Mutations in a nanobody designed against Ribonuclease Rh

Target, Ribonuclease Rh from Rhizopus niveus: SSCSSTALSCSNSANSDTCCSPEYGLVVLNMQWAPGYGPDNAFTLHGLWPDKCSGAYAPSGGCDSNRASSSIASVIKSKDSSLYNSMLTYWPSNQGNNNVFWSHEWSKHGTCVSTYDPDCYDNYEEGEDIVDYFQKAMDLRSQYNVYKAFSSNGITPGGTYTATEMQSAIESYFGAKAKIDCSSGTLSDVALYFYVRGRDTYVITDALSTGSCSGDVEYPTK

Starting nanobody, numbered sequentially rather than by an antibody scheme: QLQLVESGGGLVQAGGSLRLSCTASGSANLMGWFRQGPGKEREFVASINVIDGRTYYVDSVKGRFTISRDNAKNTLYLQMNSLKSEDTAVYYCAALPLGRLDSGYHWGKGTRVTVSS

All structures and outcomes here are computed predictions, and none is a laboratory measurement.

The first mutant combines L30A, P97G and G99D and ranks worse than the starting design, which is the initial reference. In the reference, L30 in CDR1 rests against target F174 and G175, the backbone of P97 in CDR3 hydrogen-bonds to target Q143, and G99 grazes target Q143 and T201. The mutant cannot be placed reliably on the target. Lost nonpolar packing, a more flexible loop or the added charge could each be responsible.

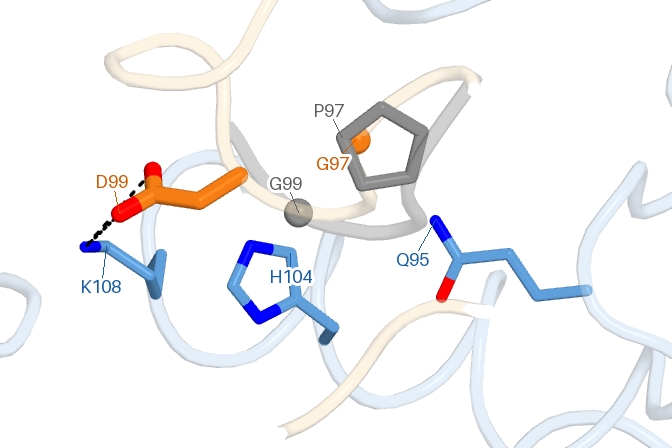
G99D and P97G with target Q95, H104 and K108, the reference overlaid on the mutant's pose, with old side chains gray, new ones orange and target residues blue. Dashes in these pictures mark polar contacts in a single prediction; only those that persist from model to model count as bonds in the text.

R100D, in CDR3, leaves predicted affinity about the same. The arginine forms a salt bridge with target D200 but also lies near the like charge of target K136, whereas the aspartate hydrogen-bonds through its backbone to target Q143. Binder L101 gains packing against target K136, D139 and L140, while binder Y56 and L96 lose theirs against target G175 and F174, respectively. The gains and losses appear to cancel, and the mutation is not kept.

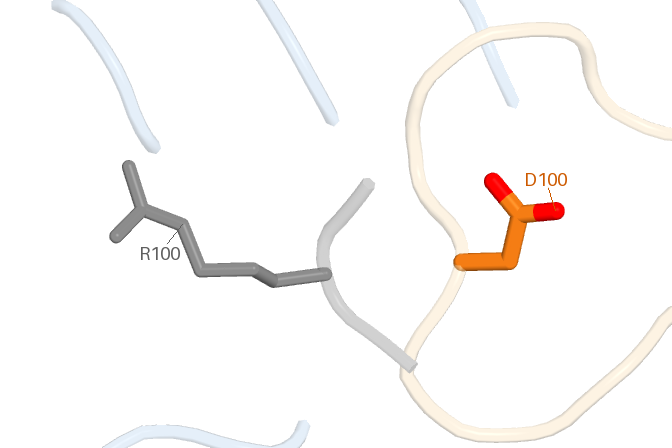
R100D, with the reference overlaid on the mutant's pose and no target residue near enough to draw.

N49S, in CDR2, is predicted to weaken binding. The asparagine hydrogen-bonds to the backbone of G175, in a target loop, and with serine no dependable binding mode emerges. Serine can also donate a hydrogen bond, but it may be too short to reach this partner.

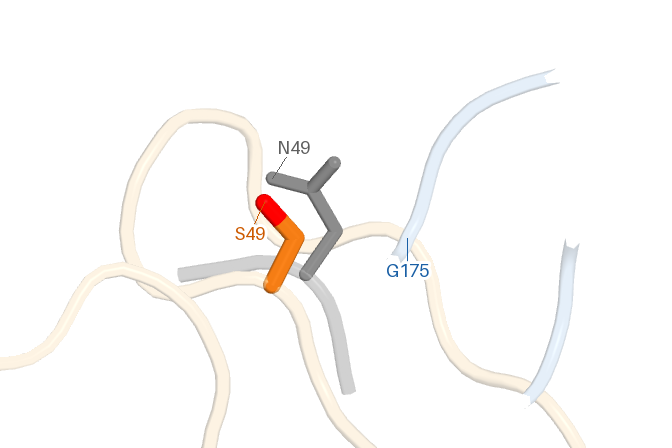
N49S beside target G175.

With S103N in CDR3, the nanobody underperforms in silico. S103 makes only glancing contact with the target's helical residues S142 and Q143, and the mutant's placement is uncertain. So slight a contact does not explain the loss.

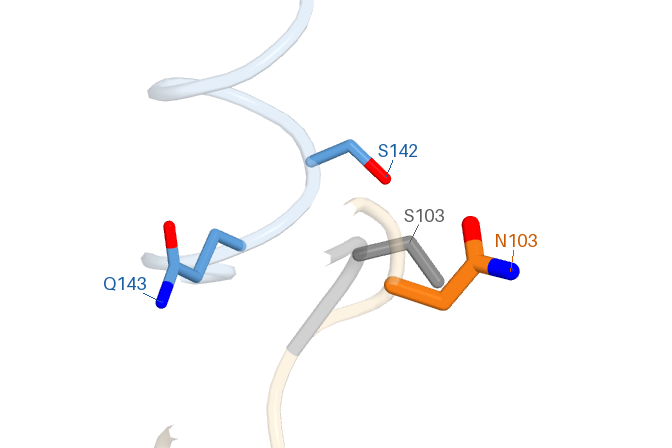
S103N with target S142 and Q143.

Predicted affinity decreases with N49H. The reference's hydrogen bond to the target G175 backbone gives way to a poorly defined complex. Histidine is polar too, but its rigid ring may not present a donor at the distance and angle that the asparagine amide achieves.

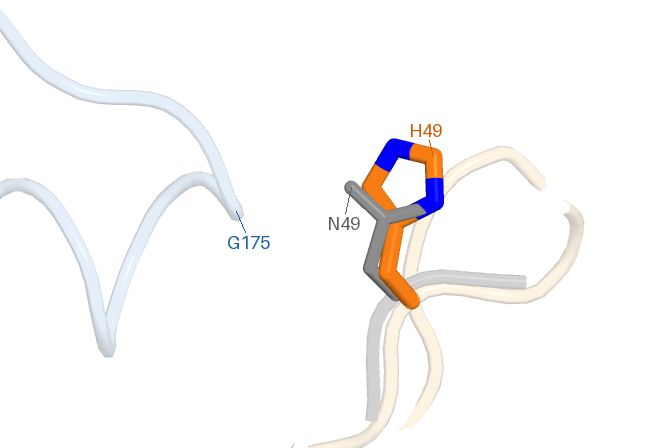
N49H next to target G175.

The G99Q mutant ranks level with the reference. Like glycine, glutamine only brushes target Q143 and T201, so the added amide finds no firm partner. Elsewhere, binder L30 gains packing against target Y173, and binder R100 gains packing and a salt bridge with target D139. These additions bring no net benefit, and glycine is retained.

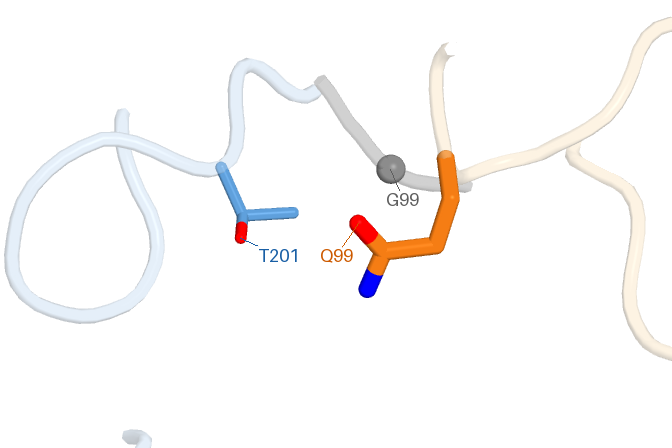
G99Q near target T201.

Together, L98F, S103D and G104A rank far worse than the reference. All are CDR3 positions at the fringe of the interface, with L98 lightly touching target R197 and V203, and S103 and G104 skimming target S142 and Q143. The mutant has no reliable bound arrangement, and this comparison cannot separate the effects of aromatic bulk, negative charge and the loss of glycine.

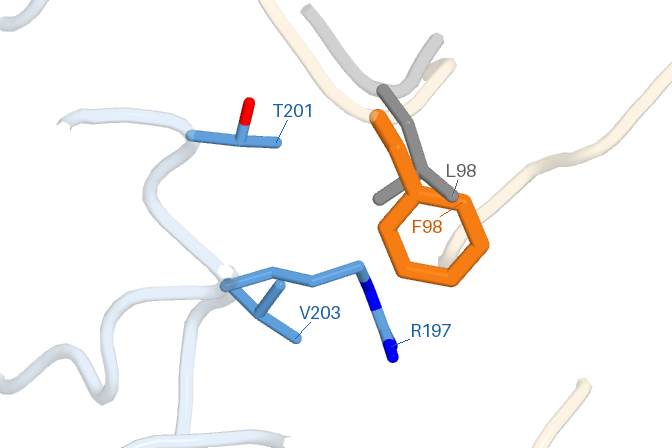
L98F with target R197, T201 and V203.

G104A alone sharply decreases predicted affinity. Although the glycine scarcely meets target S142 and Q143, adding a methyl group leaves the nanobody without a well-defined pose. The loop may need a backbone conformation that favors glycine, or there may be no room for a side chain. This mutation could suffice to explain the preceding result, though it does not show that L98F and S103D are harmless.

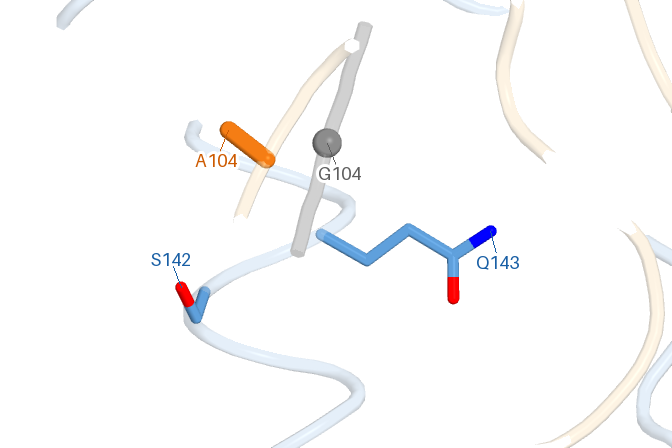
G104A beside target S142 and Q143.

S103Q outperforms the reference in silico and is carried forward. Glutamine remains as marginally in contact with target S142 and Q143 as serine was, so the contacts do not account for the gain. Since the shorter asparagine ranks worse here, side-chain length or backbone preference may matter more than the amide itself.

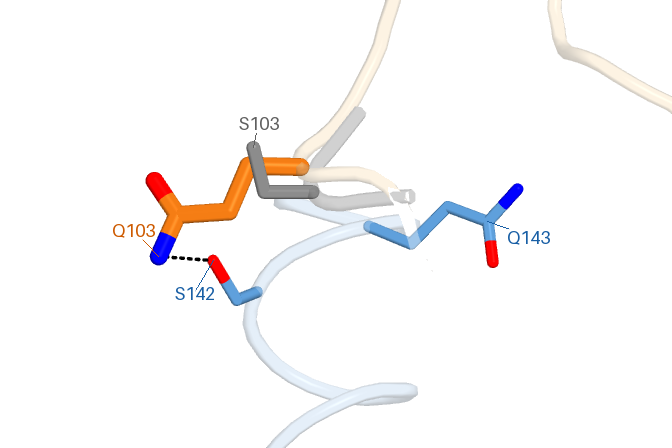
S103Q alongside target S142 and Q143.

Against the new reference, Y105L is predicted to weaken binding greatly. Y105, near the end of CDR3, packs against target Y173 and hydrogen-bonds to its backbone. Leucine is hydrophobic but has neither a flat ring nor a hydroxyl, and the mutant finds no convincing position on the target. Nonpolar character alone seems insufficient here.

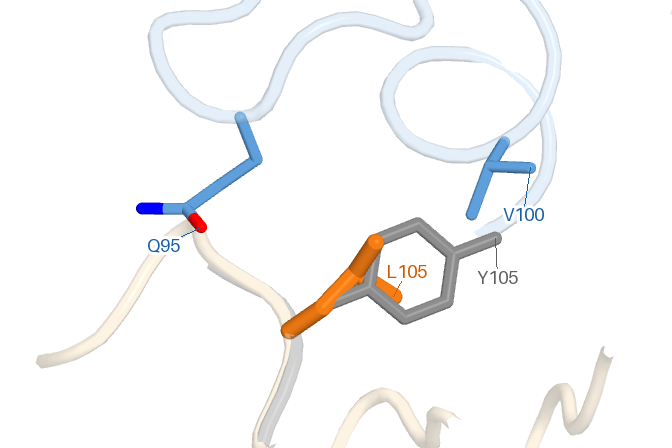
Y105L with target Q95 and V100, the reference overlaid on the mutant's pose.

The combination of N49A, L98Y and Y105W underperforms in silico by a wide margin. Alanine cannot make the side-chain hydrogen bond from N49 to target G175, and tyrosine adds bulk where L98 grazes target R197 and V203. Tryptophan keeps an aromatic surface but lacks the hydroxyl with which Y105 can reach the target Y173 backbone. The modelled complex is too uncertain to interpret, and no single mutation can be blamed.

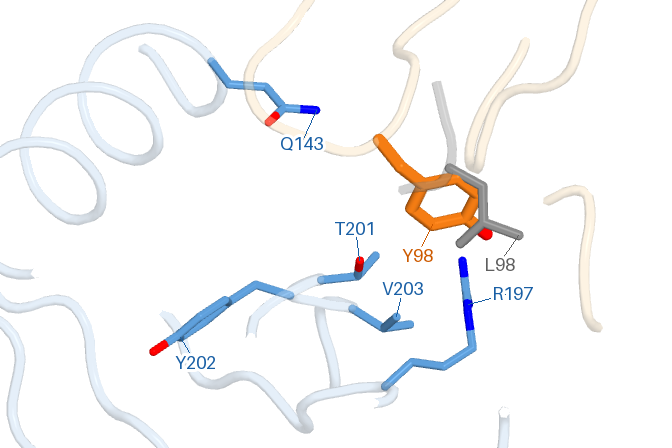
L98Y among target Q143, R197, T201, Y202 and V203.

With N49R, G99S and R100N, predicted affinity increases greatly, and this mutant becomes the reference. R49 preserves the hydrogen bond to the target G175 backbone and also packs against that residue. S99 makes a backbone hydrogen bond to target Q143, where glycine only brushed target T201. R100 has no steady partner in the S103Q reference, whereas N100 hydrogen-bonds to target K136, Q143 and the Y202 backbone and lies against target L140 and Y202. Binder R54 loses its salt bridge with target D206. A compact, neutral amide that both donates and accepts hydrogen bonds plausibly suits the site beside target K136 better than arginine does, but the gain belongs to the three mutations jointly.

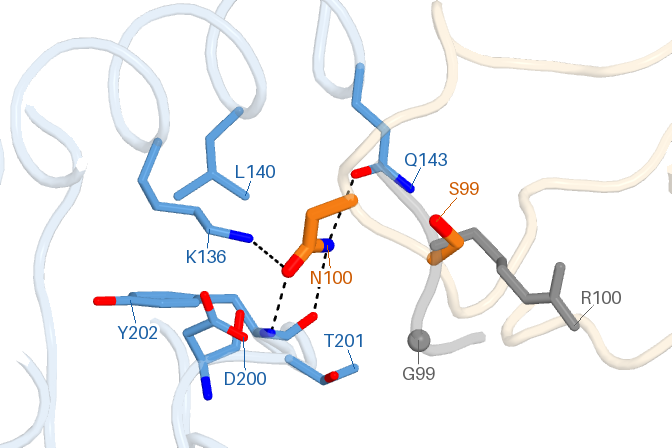
R100N and G99S with target K136, L140, Q143, D200, T201 and Y202.

Y105Q ranks far worse than this reference. The tyrosine's packing and hydrogen bond with target Y173 are replaced by a complex with no trustworthy geometry. Glutamine offers hydrogen bonding without a ring, so together with Y105L it suggests that the site favors an aromatic surface and a polar tip in the same side chain.

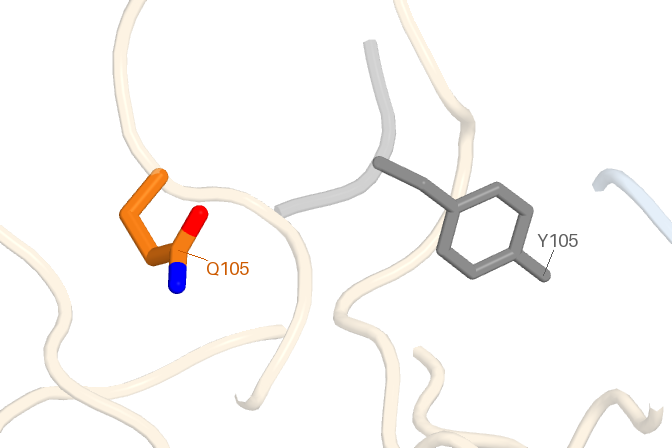
Y105Q, with the reference superimposed on the mutant's pose and no target residue within drawing distance.

L101S, in CDR3, is predicted to strengthen binding and joins the reference. Leucine only skims target D139, and serine makes similarly faint contact with target D139 and Q143. No new bond explains the improvement. One possibility is that a small polar residue suits this polar edge of the target helix better than a poorly buried hydrophobic one.

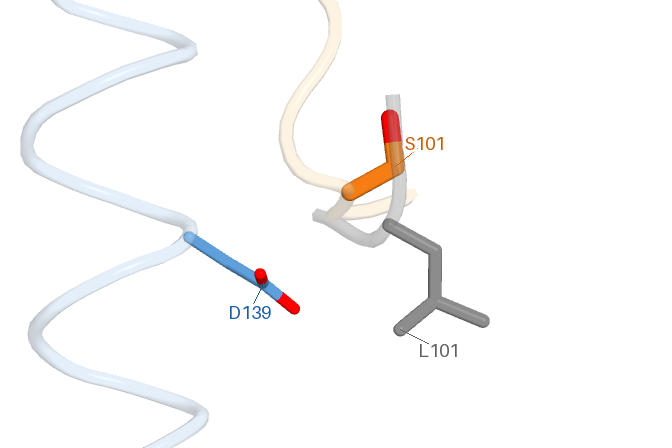
L101S near target D139.

Predicted affinity decreases slightly with R49L. Arginine both hydrogen-bonds to and packs against target G175, which leucine hardly reaches. Binder R54 also loses its salt bridge with target E171, while binder D102 trades packing against target D139 for a backbone hydrogen bond to target S142. The result fits a preference for a well-placed donor at position 49. Unlike the earlier serine and histidine mutants, this one keeps a defined pose, perhaps because the remodelled CDR3 supports it.

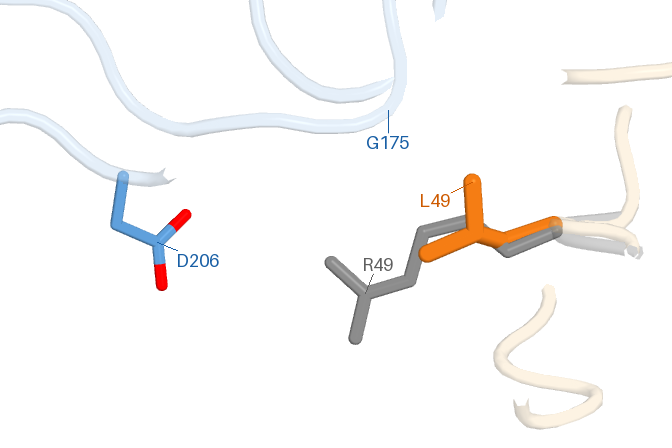
R49L with target G175 and D206.

The N100L mutant underperforms in silico. In the current reference, N100 hydrogen-bonds to target K136, Q143 and the Y202 backbone and rests against target T201 and Y202. Leucine offers only packing, against target K136, D139 and Q143. Around it, binder L96 gains packing with target Q143, and the backbone hydrogen bond to that residue passes from binder S99 to S101. Binder D102 again exchanges its contact with target D139 for a backbone bond to target S142, and binder Y56 loses its hydrogen bond to target E171. Because leucine is similar in shape to asparagine, the loss probably reflects the missing amide.

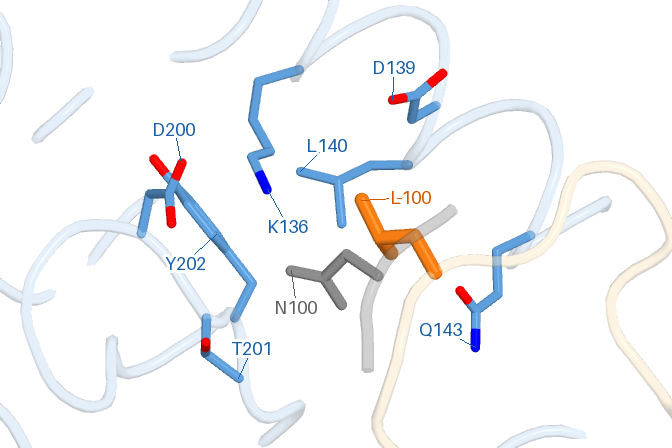
N100L among target K136, D139, L140, Q143, D200, T201 and Y202.

Y56K, at the edge of CDR2, is predicted to weaken binding severely. The tyrosine hydrogen-bonds to target E171 and lies across target E171, S172 and G175, while the lysine mutant cannot be positioned with any certainty. Lysine could in principle pair with the glutamate, but a flexible charged chain appears to be a poor substitute for the ring's broad contact.

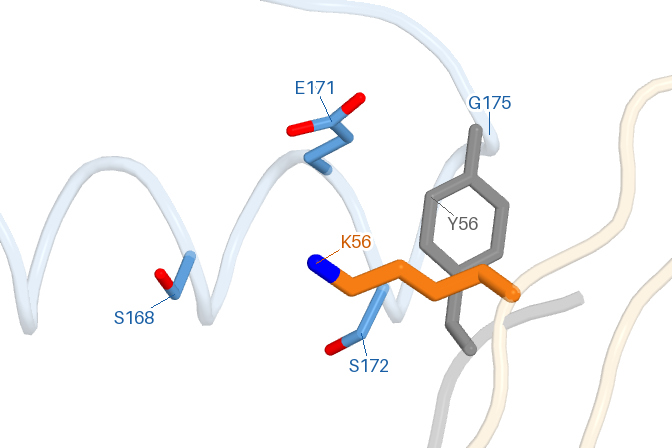
Y56K with target S168, E171, S172 and G175.

With Y105I, the nanobody ranks worse than the reference. Isoleucine still packs against target Y173 but loses the hydrogen bond to its backbone. Binder F44, Y56 and N100 lose packing against target S152, G175 and T201, respectively. New packing of binder N100 against target K136 and a hydrogen bond from binder Q103 to target S142 do not compensate. This again suggests that packing is only part of the tyrosine's contribution.

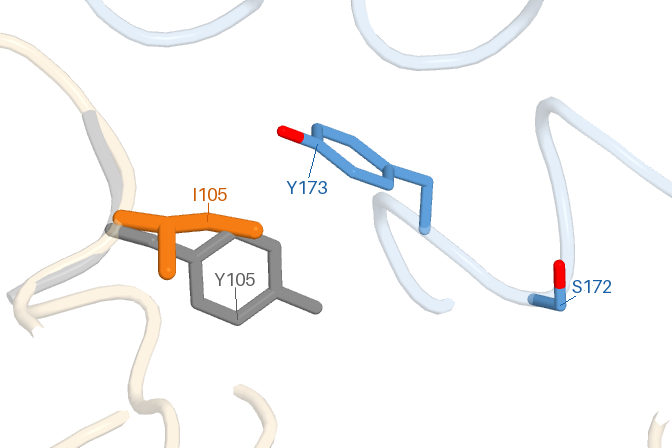
Y105I beside target S172 and Y173.

The best design overall carries N49R, G99S, R100N, L101S and S103Q. It ranks far better than the starting nanobody, and its interface is predicted with confidence.

Final sequence: QLQLVESGGGLVQAGGSLRLSCTASGSANLMGWFRQGPGKEREFVASIRVIDGRTYYVDSVKGRFTISRDNAKNTLYLQMNSLKSEDTAVYYCAALPLSNSDQGYHWGKGTRVTVSS

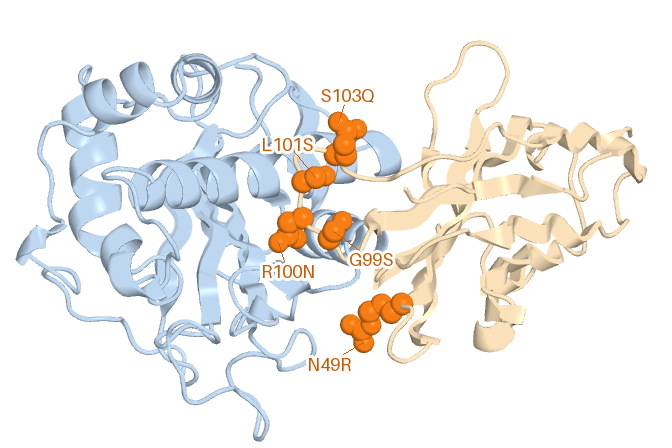
The whole final complex, with the target pale blue, the nanobody pale orange and the side chains that differ from the start as orange spheres.

The predictions favor a binder that engages two regions of this target. The first is the helix end and loop from target E171 to G175, which calls for aromatic packing and hydrogen bonds, many of them to the target backbone. Tyrosine is preferred at binder positions 56 and 105, and position 49 favors a donor that reaches target G175, as arginine and asparagine do. Binder L30, F34 and L96 add nonpolar contact with target Y173 or F174, binder S47 bonds to the target S172 backbone, binder R54 pairs with target E171, and binder F44 meets target S152 backbone to backbone. None of these supporting residues is tested alone.

The second region lies between target K136 and Q143, on a helix, and target T201 and Y202, on a strand. Here the predictions favor a small, neutral amide at binder position 100, supported by backbone hydrogen bonds from binder P97 and S99 to target Q143. Nearby in CDR3 they prefer serine at 101, glutamine at 103 and glycine at 104, even though these residues make little direct contact. They disfavor replacing Y56 or Y105, adding a side chain at 104, asparagine at 103, leucine at 100 or 101, and serine, histidine or, more mildly, leucine at 49.